# Editing a nanobody against a TerB family protein

The target was a TerB family tellurite resistance protein from Chitinophagaceae, possibly just one domain of it: MAKGKPAKNGYILLPSQKTGFPMYREKIRSADQALVHLAYHCCLKDGEMQAEELDLIAASFVAKGVNKDLDLKEEMKVYQSYANDLRDETTYLIFLISTISPKYKLALFAFCADIVYRNHQVTMGEEILLHKLAGLLYISETESTTLQRFIHEMYLVEKANQF

The binder began as this nanobody (VHH) of 118 residues: QVQLVQSGGGLVQAGGSLRLSCAASVRDFSLLILGWYRQAPGKQRELVADITVDGNTYYADSGKGRFTISRDNAKNTVYLQMNRLKPEDTAVYYCHALGIVEGGGEAWGQGTQVTVSS

Structure prediction before any mutation:
Amino acid sequence: MAKGKPAKNGYILLPSQKTGFPMYREKIRSADQALVHLAYHCCLKDGEMQAEELDLIAASFVAKGVNKDLDLKEEMKVYQSYANDLRDETTYLIFLISTISPKYKLALFAFCADIVYRNHQVTMGEEILLHKLAGLLYISETESTTLQRFIHEMYLVEKANQF
Amino acid sequence: QVQLVQSGGGLVQAGGSLRLSCAASVRDFSLLILGWYRQAPGKQRELVADITVDGNTYYADSGKGRFTISRDNAKNTVYLQMNRLKPEDTAVYYCHALGIVEGGGEAWGQGTQVTVSS
């Protein structure tokens, strides 16, 4: 049995975790960064992204002034560098939400749900993500269900160009 | 607001052991991300160990294999067991909590001196 050791080119083997500490905790230091990474996670956790949806997300950040001090392209690269190594999504979400420190929790939930529903068909992983977010933001099951239905119907109206 | 109270530091010979404790006054301790940091004189504060809400642990290379972080949610307490201590482990150790609470989610303990003599 070989044990991994830290080295210039060495490999480290751990029973339950990758060596080093979670990269995202070093890289995400501001509320704006945490919001951007949460949005990317909503888009990308299940691996697929449409260019039109990315443009809408970027436009939303520009409208809010988030990109004044951030390079959104570099933040995407940072997200991609750690996303496949996330082992504990609940801990990750607690970190992001606490860093955002939202005053308007329902609005933050709605923002995330909008991204998820615009991405195309909602995956099981995205349903679990929204469920975790609702719990962490103290959004009741009734509020969450009603809001998600509203968001989904508004997207369908947009696609159909009719009610 | 989370308040963190530390205990358990002191002076120990190289090769010895210490256990640090940190008690939190908070309603939702089980939803806190907990950790231990340390700061040696003239150096920046560095992460030593973290424990997630699900009990998964992370260790910095400097203490890996020698240090064990644990949490007791019934006692609202996080621990750092430090074995085979070296003079290089001499520092002020801080417990740290991060979570979703009103008024911000980050809290630090008051610090406890650990001194390892050769």
């Amino acid at each position: 049995m070989a044990k991994g050791k830290p080295a210039k080119n060495g490999y480290i083997l751990l029973p339950s975790q990758k060596t080093g500490f979670p990269m995202y905790r070093e890289k995400i230091r501001s509320a704006d960064q945490a919001l951007v990474h949460l949005a990317y996670h909503c888009c990308l956790k299940d691996g697929e992204m449409q260019a039109e949806e990315l443009d809408l997300i970027a436009a939303s950040f520009v409208a809010k002034g988030v990109n004044k001090d951030l390079d959104l392209k570099e933040e995407m690269k940072v997200y991609q560098s750690y996303a496949n190594d996330l082992r504990d999504e609940t801990t990750y979400l607690i970190f992001l939400i606490s860093t955002i420190s939202p005053k308007y929790k329902l609005a933050l939930f709605a923002f995330c749900a909008d991204i998820v529903y615009r991405n195309h068909q909602v995956t099981m992983g995205e349903e679990i993500l929204l469920h975790k977010l609702a719990g962490l933001l103290y959004i009741s099951e009734t509020e969450s269900t009603t809001l998600q239905r509203f968001i989904h119907e508004m997207y369908l109206v947009e696609k159909a160009n009719q009610f | 607001q989370v308040q963190l109270v530390q205990s358990g530091g002191g002076l120990v010979q190289a090769g010895g052991s210490l256990r640090l404790s940190c008690a939190a006054s908070v309603r939702d301790f089980s939803l806190l991300i907990l950790g231990w940091y340390r700061q040696a004189p003239g150096k920046q504060r560095e992460l030593v160990a973290d424990i997630t809400v699900d009990g998964n642990t992370y260790y910095a290379d400097s203490g890996k294999g020698r240090f064990t972080i644990s949490r007791d949610n019934a006692k609202n307490t996080v621990y750092l067991q430090m074995n085979r201590l070296k003079p290089e482990d001499t520092a002020v150790y801080y417990c740290h909590a991060l979570g979703i609470v009103e008024g911000g989610g980050e809290a630090w303990g008051q610090g406890t001196q650990v001194t390892v003599s050769s």

Numbering runs sequentially along each chain, without an antibody scheme. Everything we will say about structures and binding was computed rather than measured.

Let's start with the site. The nanobody's CDR1 and CDR3 loops met a largely hydrophobic helical surface, including target T91, I94, F95, I97 and L136. CDR2 lay beside target D88 and formed a salt bridge from its own D50 to target R25, while binder L47 and Y58 rested against a target loop at F21.

Each mutant was made from, and compared with, the best design so far, which we will call the baseline.

## 1. D54N+I100V

Binder D54 sat against the like charge of target D88, and binder I100 touched target I94, I97 and L136. Computed binding went up sharply, and this mutant became the baseline.

The binder shifted, with N54 hydrogen-bonding to target D88 and V100 keeping the same hydrophobic partners. Trading repulsion for a hydrogen bond plausibly helped, though we cannot separate the two edits.

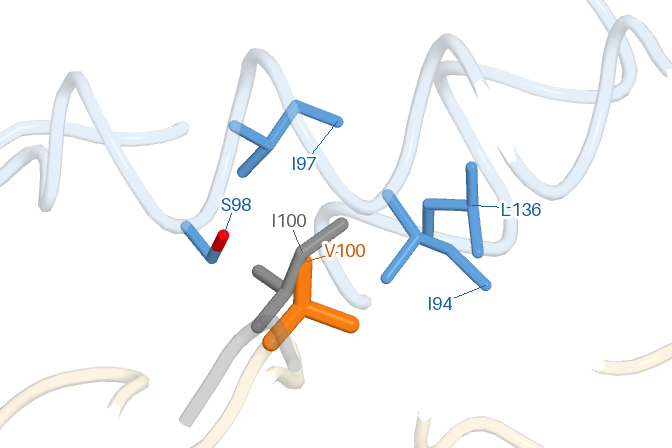
I100V beside target I94, I97, S98 and L136, with the old binder laid onto the new pose (old side chain gray, new orange, target blue). Only one of the repeated predictions is pictured each time, with dashes for its possible hydrogen bonds; some don't hold up in repeat predictions, and the text doesn't count them.

## 2. L32M+T52D

Binder L32 had no lasting contact, while T52 hydrogen-bonded to target D88 and touched target T91. The mutant was predicted to bind more tightly, and both edits were carried forward.

M32 found no steady partner either. D52 still touched target T91 but brought a negative charge near D88, and binder V53 lost a backbone hydrogen bond to T91. These contacts do not explain the gain.

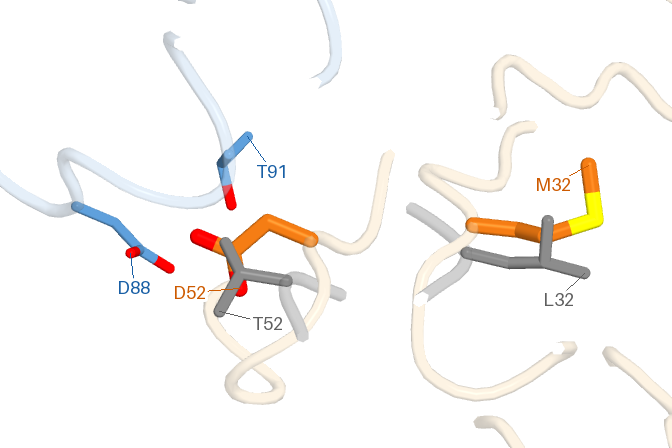
T52D and L32M with target D88 and T91.

## 3. N54R+V100D

Binder N54 had its hydrogen bond to target D88, and V100 lay against target I94, I97 and L136. Computed binding went down, so the baseline stayed.

Notice that both new residues made salt bridges, R54 to target D88 and D100 to target K105. But D100, now touching target Y138, had given up valine's hydrophobic partners, which probably cost more than the charge pairs returned.

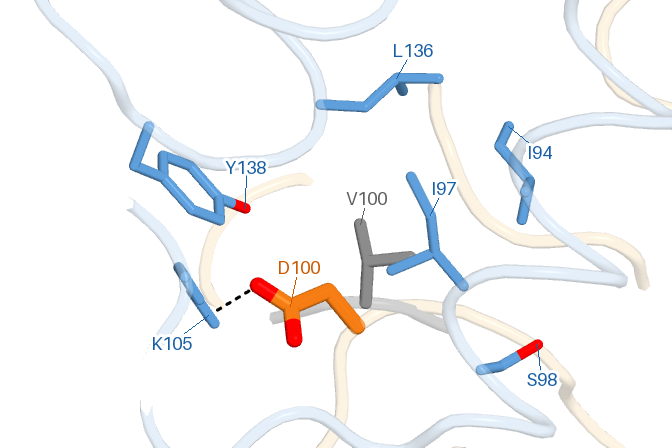
V100D among target I94, I97, K105, L136 and Y138.

## 4. L98A+V100I

In CDR3, L98 rested on target F95, and V100 on target I94, I97 and L136. This pair was predicted to bind far more weakly and was dropped.

The binder moved, and A98 only grazed the target. I100 kept valine's partners and added a backbone hydrogen bond to target Y138, while binder D28 lost its bond there. The likeliest problem was that alanine was too short to cover F95.

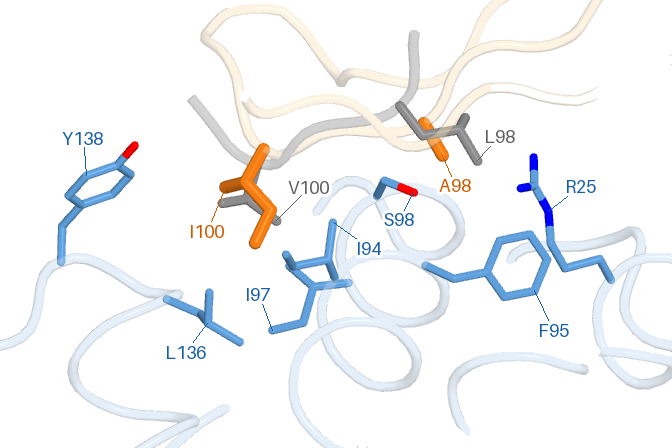
L98A and V100I with target I94, F95, I97, L136 and Y138.

## 5. N54D+V100I

Here the starting residues replaced binder N54, bonded to target D88, and V100, on the hydrophobic patch. Computed binding fell, and neither edit was kept.

In a shifted pose, I100 touched the same patch and D54 again faced the negative charge of target D88. That fit our reading of the first mutant, again without separating the positions.

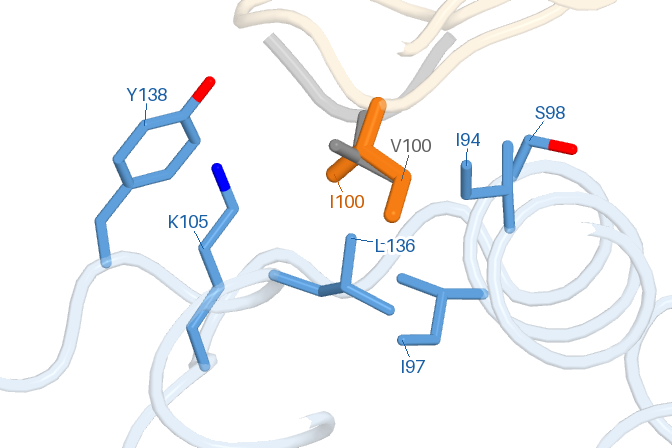
V100I near target I94, I97, L136 and Y138.

## 6. N54Y+V100Y

Now tyrosines replaced binder N54, the partner of target D88, and V100, the partner of target I94, I97 and L136. The prediction was weaker binding, leaving the baseline in place.

The binder repositioned. Y54 touched target D88 but hydrogen-bonded to target T90. Y100 reached target P102, L137 and Y138 and made new hydrogen bonds, yet left I94 and L136. Perhaps the ring was too large for valine's spot.

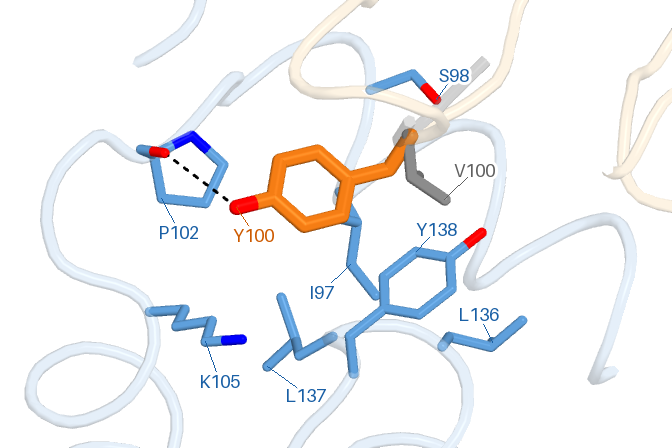
V100Y with target I97, S98, P102, L137 and Y138.

## 7. G99T+G105H

Both CDR3 glycines only brushed target S98, with G99 also skimming target I94. Computed binding went up, giving us a new baseline.

T99 and H105 hardly touched the target themselves. Nearby, however, binder V100 gained contact with target Y138, and binder G104 made a backbone hydrogen bond to target S101. Replacing flexible glycines may have settled the loop into a better-fitting shape.

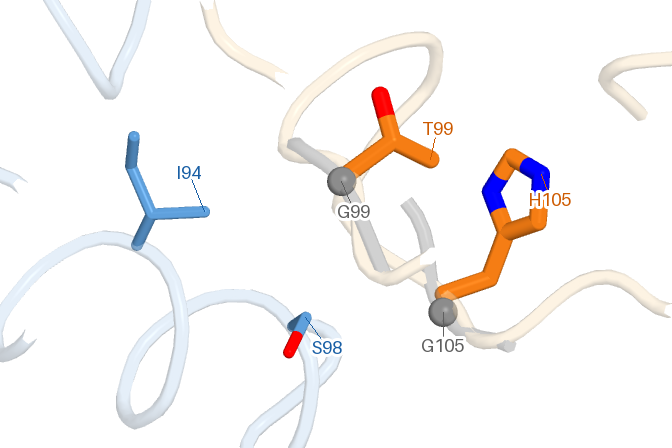
G99T and G105H beside target I94 and S98.

## 8. L31F+I33V

In CDR1, L31 lay against target I94 and L136, and I33 against target T91, I94 and F95. The mutant was predicted to bind more weakly and was set aside.

F31 made only glancing contact, and the shorter V33 no longer reached target F95. Both edits kept hydrophobic character, so shape seemed to matter too.

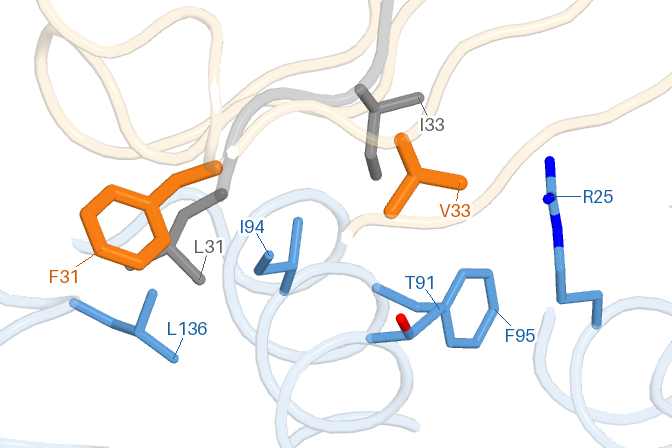
L31F and I33V with target T91, I94, F95 and L136.

## 9. L31E+Y58F

Binder L31 covered target I94 and L136, while binder Y58 lay on target G20 and F21. Computed binding dropped, and the baseline held.

F58 preserved the loop contacts, whereas E31 scarcely met the target. A carboxylate suits a hydrophobic surface poorly, making it the likelier cause, although the missing tyrosine hydroxyl could have contributed.

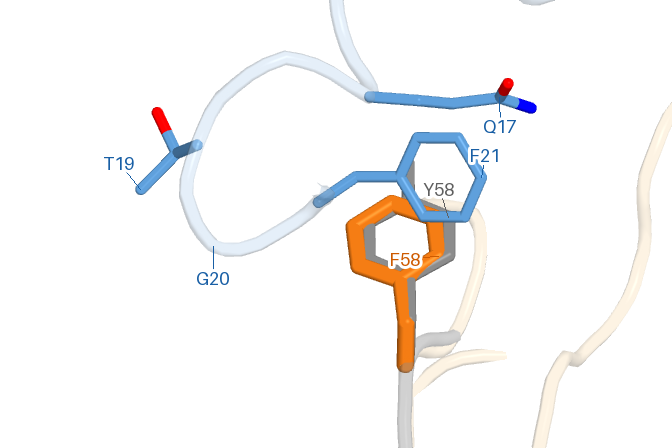
Y58F near target Q17, T19, G20 and F21, with the old binder laid onto the new pose.

## 10. I33F+G103T

Binder I33 nestled against target T91, I94 and F95, and binder G103 passed lightly over target I97, S101, P102 and K105. Computed binding went down steeply, and both edits were discarded.

The mutant could not be placed reliably, so we have no new contacts to read. The added bulk may have crowded the helix or distorted CDR3.

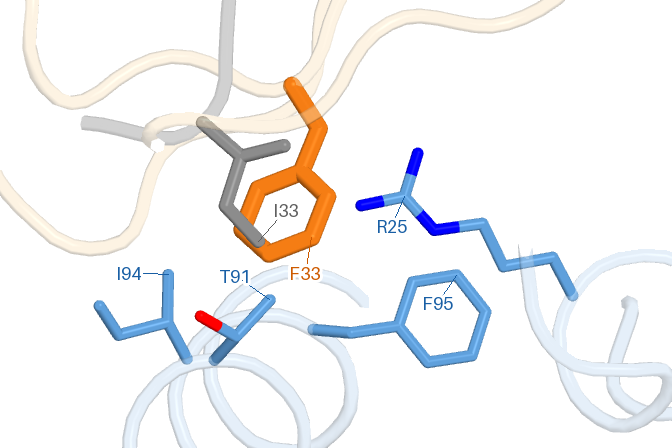
I33F with target R25, T91, I94 and F95.

## 11. V53P+E102R

Binder V53 touched target T91, and binder E102 had no consistent partner. The mutant was predicted to bind much more weakly, so the baseline remained.

P53 still touched T91 and R102 stayed unengaged, but the pose changed and binder L31 lost target L136. The local contacts explain little, though proline might have constrained CDR2, or the charge reversal might have disturbed CDR3.

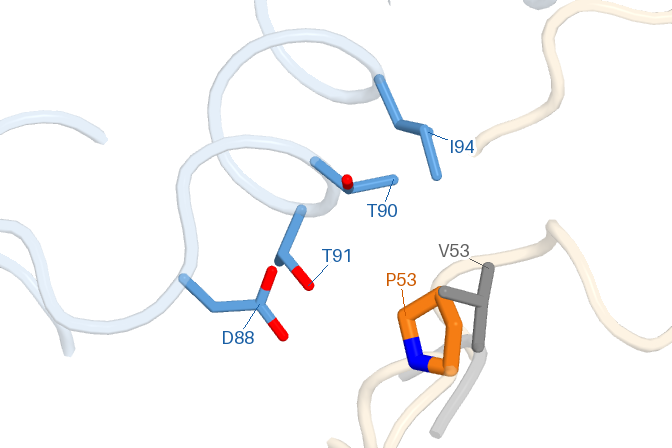
V53P beside target D88, T90, T91 and I94.

## 12. M32L+V100I

Binder M32 had no stable contact, while V100 by now touched target I94, I97, L136 and Y138. Computed binding went down, and the edits were left behind.

L32 made no steady contact either. I100 lacked the contact with target Y138, and binder G104 lost its hydrogen bond to target S101. One extra carbon may have displaced CDR3, though an indirect effect of position 32 remained possible.

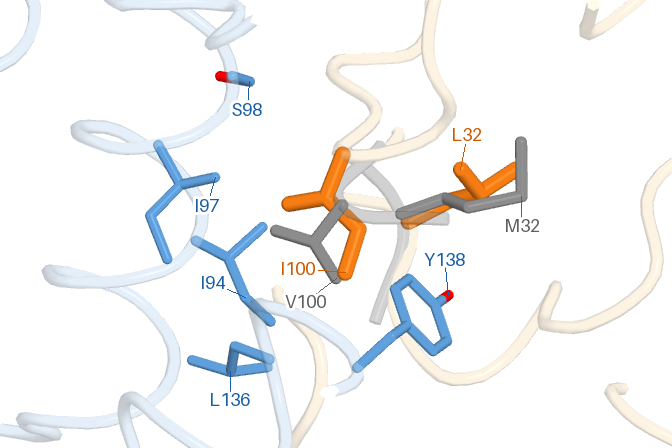
M32L and V100I with target I94, I97, L136 and Y138.

## 13. V53Y+N54K

In CDR2, V53 leaned on target T91 and N54 hydrogen-bonded to target D88. This mutant was predicted to bind more weakly and was not kept.

Yet Y53 spread across target D88, T90, T91 and I94 and hydrogen-bonded to D88, while K54 formed a salt bridge with that aspartate. Even binder D52's close approach to D88 disappeared. These attractive contacts do not account for the loss.

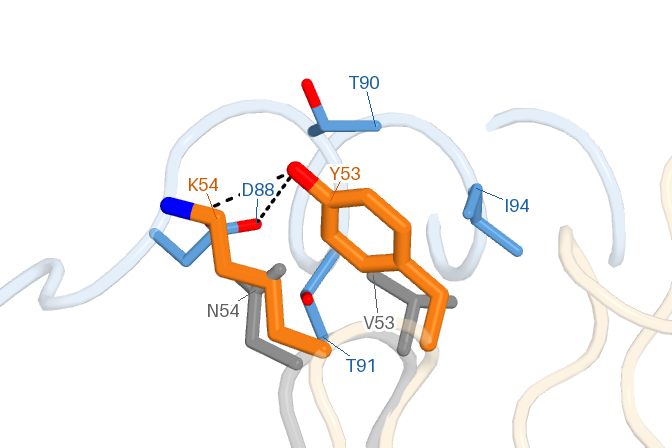
V53Y and N54K near target D88, T90, T91 and I94.

## 14. T57K+L98Y

Binder T57 had no regular partner, and binder L98 sat on target F95. Computed binding fell a long way, leaving the baseline unchanged.

No trustworthy pose emerged. Tyrosine may have fitted poorly where leucine sat, but we cannot exclude an effect of the lysine.

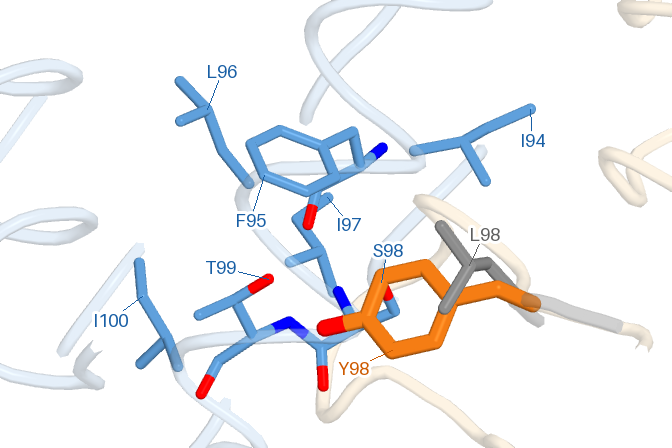
L98Y near target I94, F95, I97 and S98, with the mutant laid onto the baseline's pose.

## 15. L98H+G103D

Binder L98 covered target F95, and binder G103 skimmed target I97, S101, P102 and K105. The mutant was predicted to bind far more weakly, and the baseline stood.

H98 still touched F95 and hydrogen-bonded to target R25 and S98, while D103 made only faint contact. But the binder shifted: its L31 and V100 both lost target L136, and V100 also lost target Y138. The polar replacements may have pulled it off the hydrophobic patch.

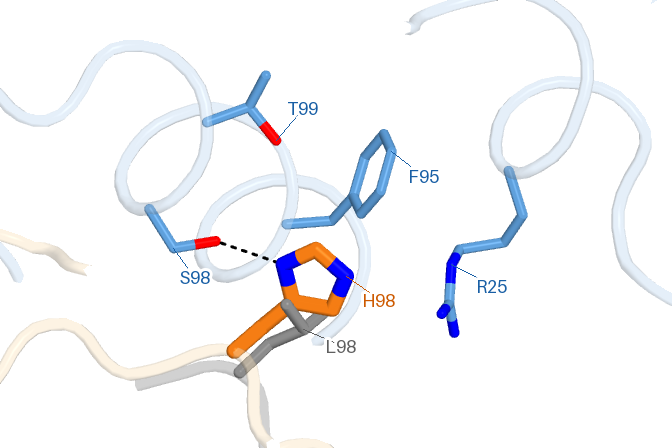
L98H with target R25, F95, S98 and T99.

## What this target wants from a binder

The best design was mutant 7, carrying L32M+T52D+D54N+G99T+I100V+G105H, and it was predicted to bind far more tightly than the start.

Its sequence was: QVQLVQSGGGLVQAGGSLRLSCAASVRDFSLMILGWYRQAPGKQRELVADIDVNGNTYYADSGKGRFTISRDNAKNTVYLQMNRLKPEDTAVYYCHALTVVEGGHEAWGQGTQVTVSS

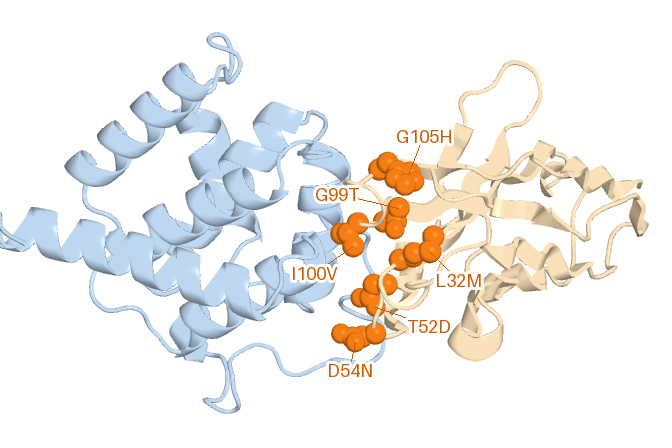
The final complex, with the target pale blue, the binder pale orange and side chains that differ from the start as orange spheres.

So what should you take away? Edits always came in pairs, so each preference is an inference. The predictions favored aliphatic side chains of well-matched size on the helical surface: binder L31 on target I94 and L136, binder I33 and L98 on target F95, and binder V100 among target I94, I97, L136 and Y138.

Around that core, they favored neutral binder N54 hydrogen-bonding to target D88. The best design also held target F21 with binder L47, D50 and Y58, and made polar links from binder D50, D28 and G104 to target R25, Y138 and S101, respectively. Binder T99 with H105 seemed to help through loop shape, while the benefit of M32 with D52 went unexplained.

The predictions disfavored mutants that put charges or rings into the aliphatic core, or shortened binder positions 33 or 98. Every mutant replacing binder L98 or G103 lost heavily, as did V53P+E102R. Above all, they favored keeping the hydrophobic fit over trading it for extra salt bridges or hydrogen bonds.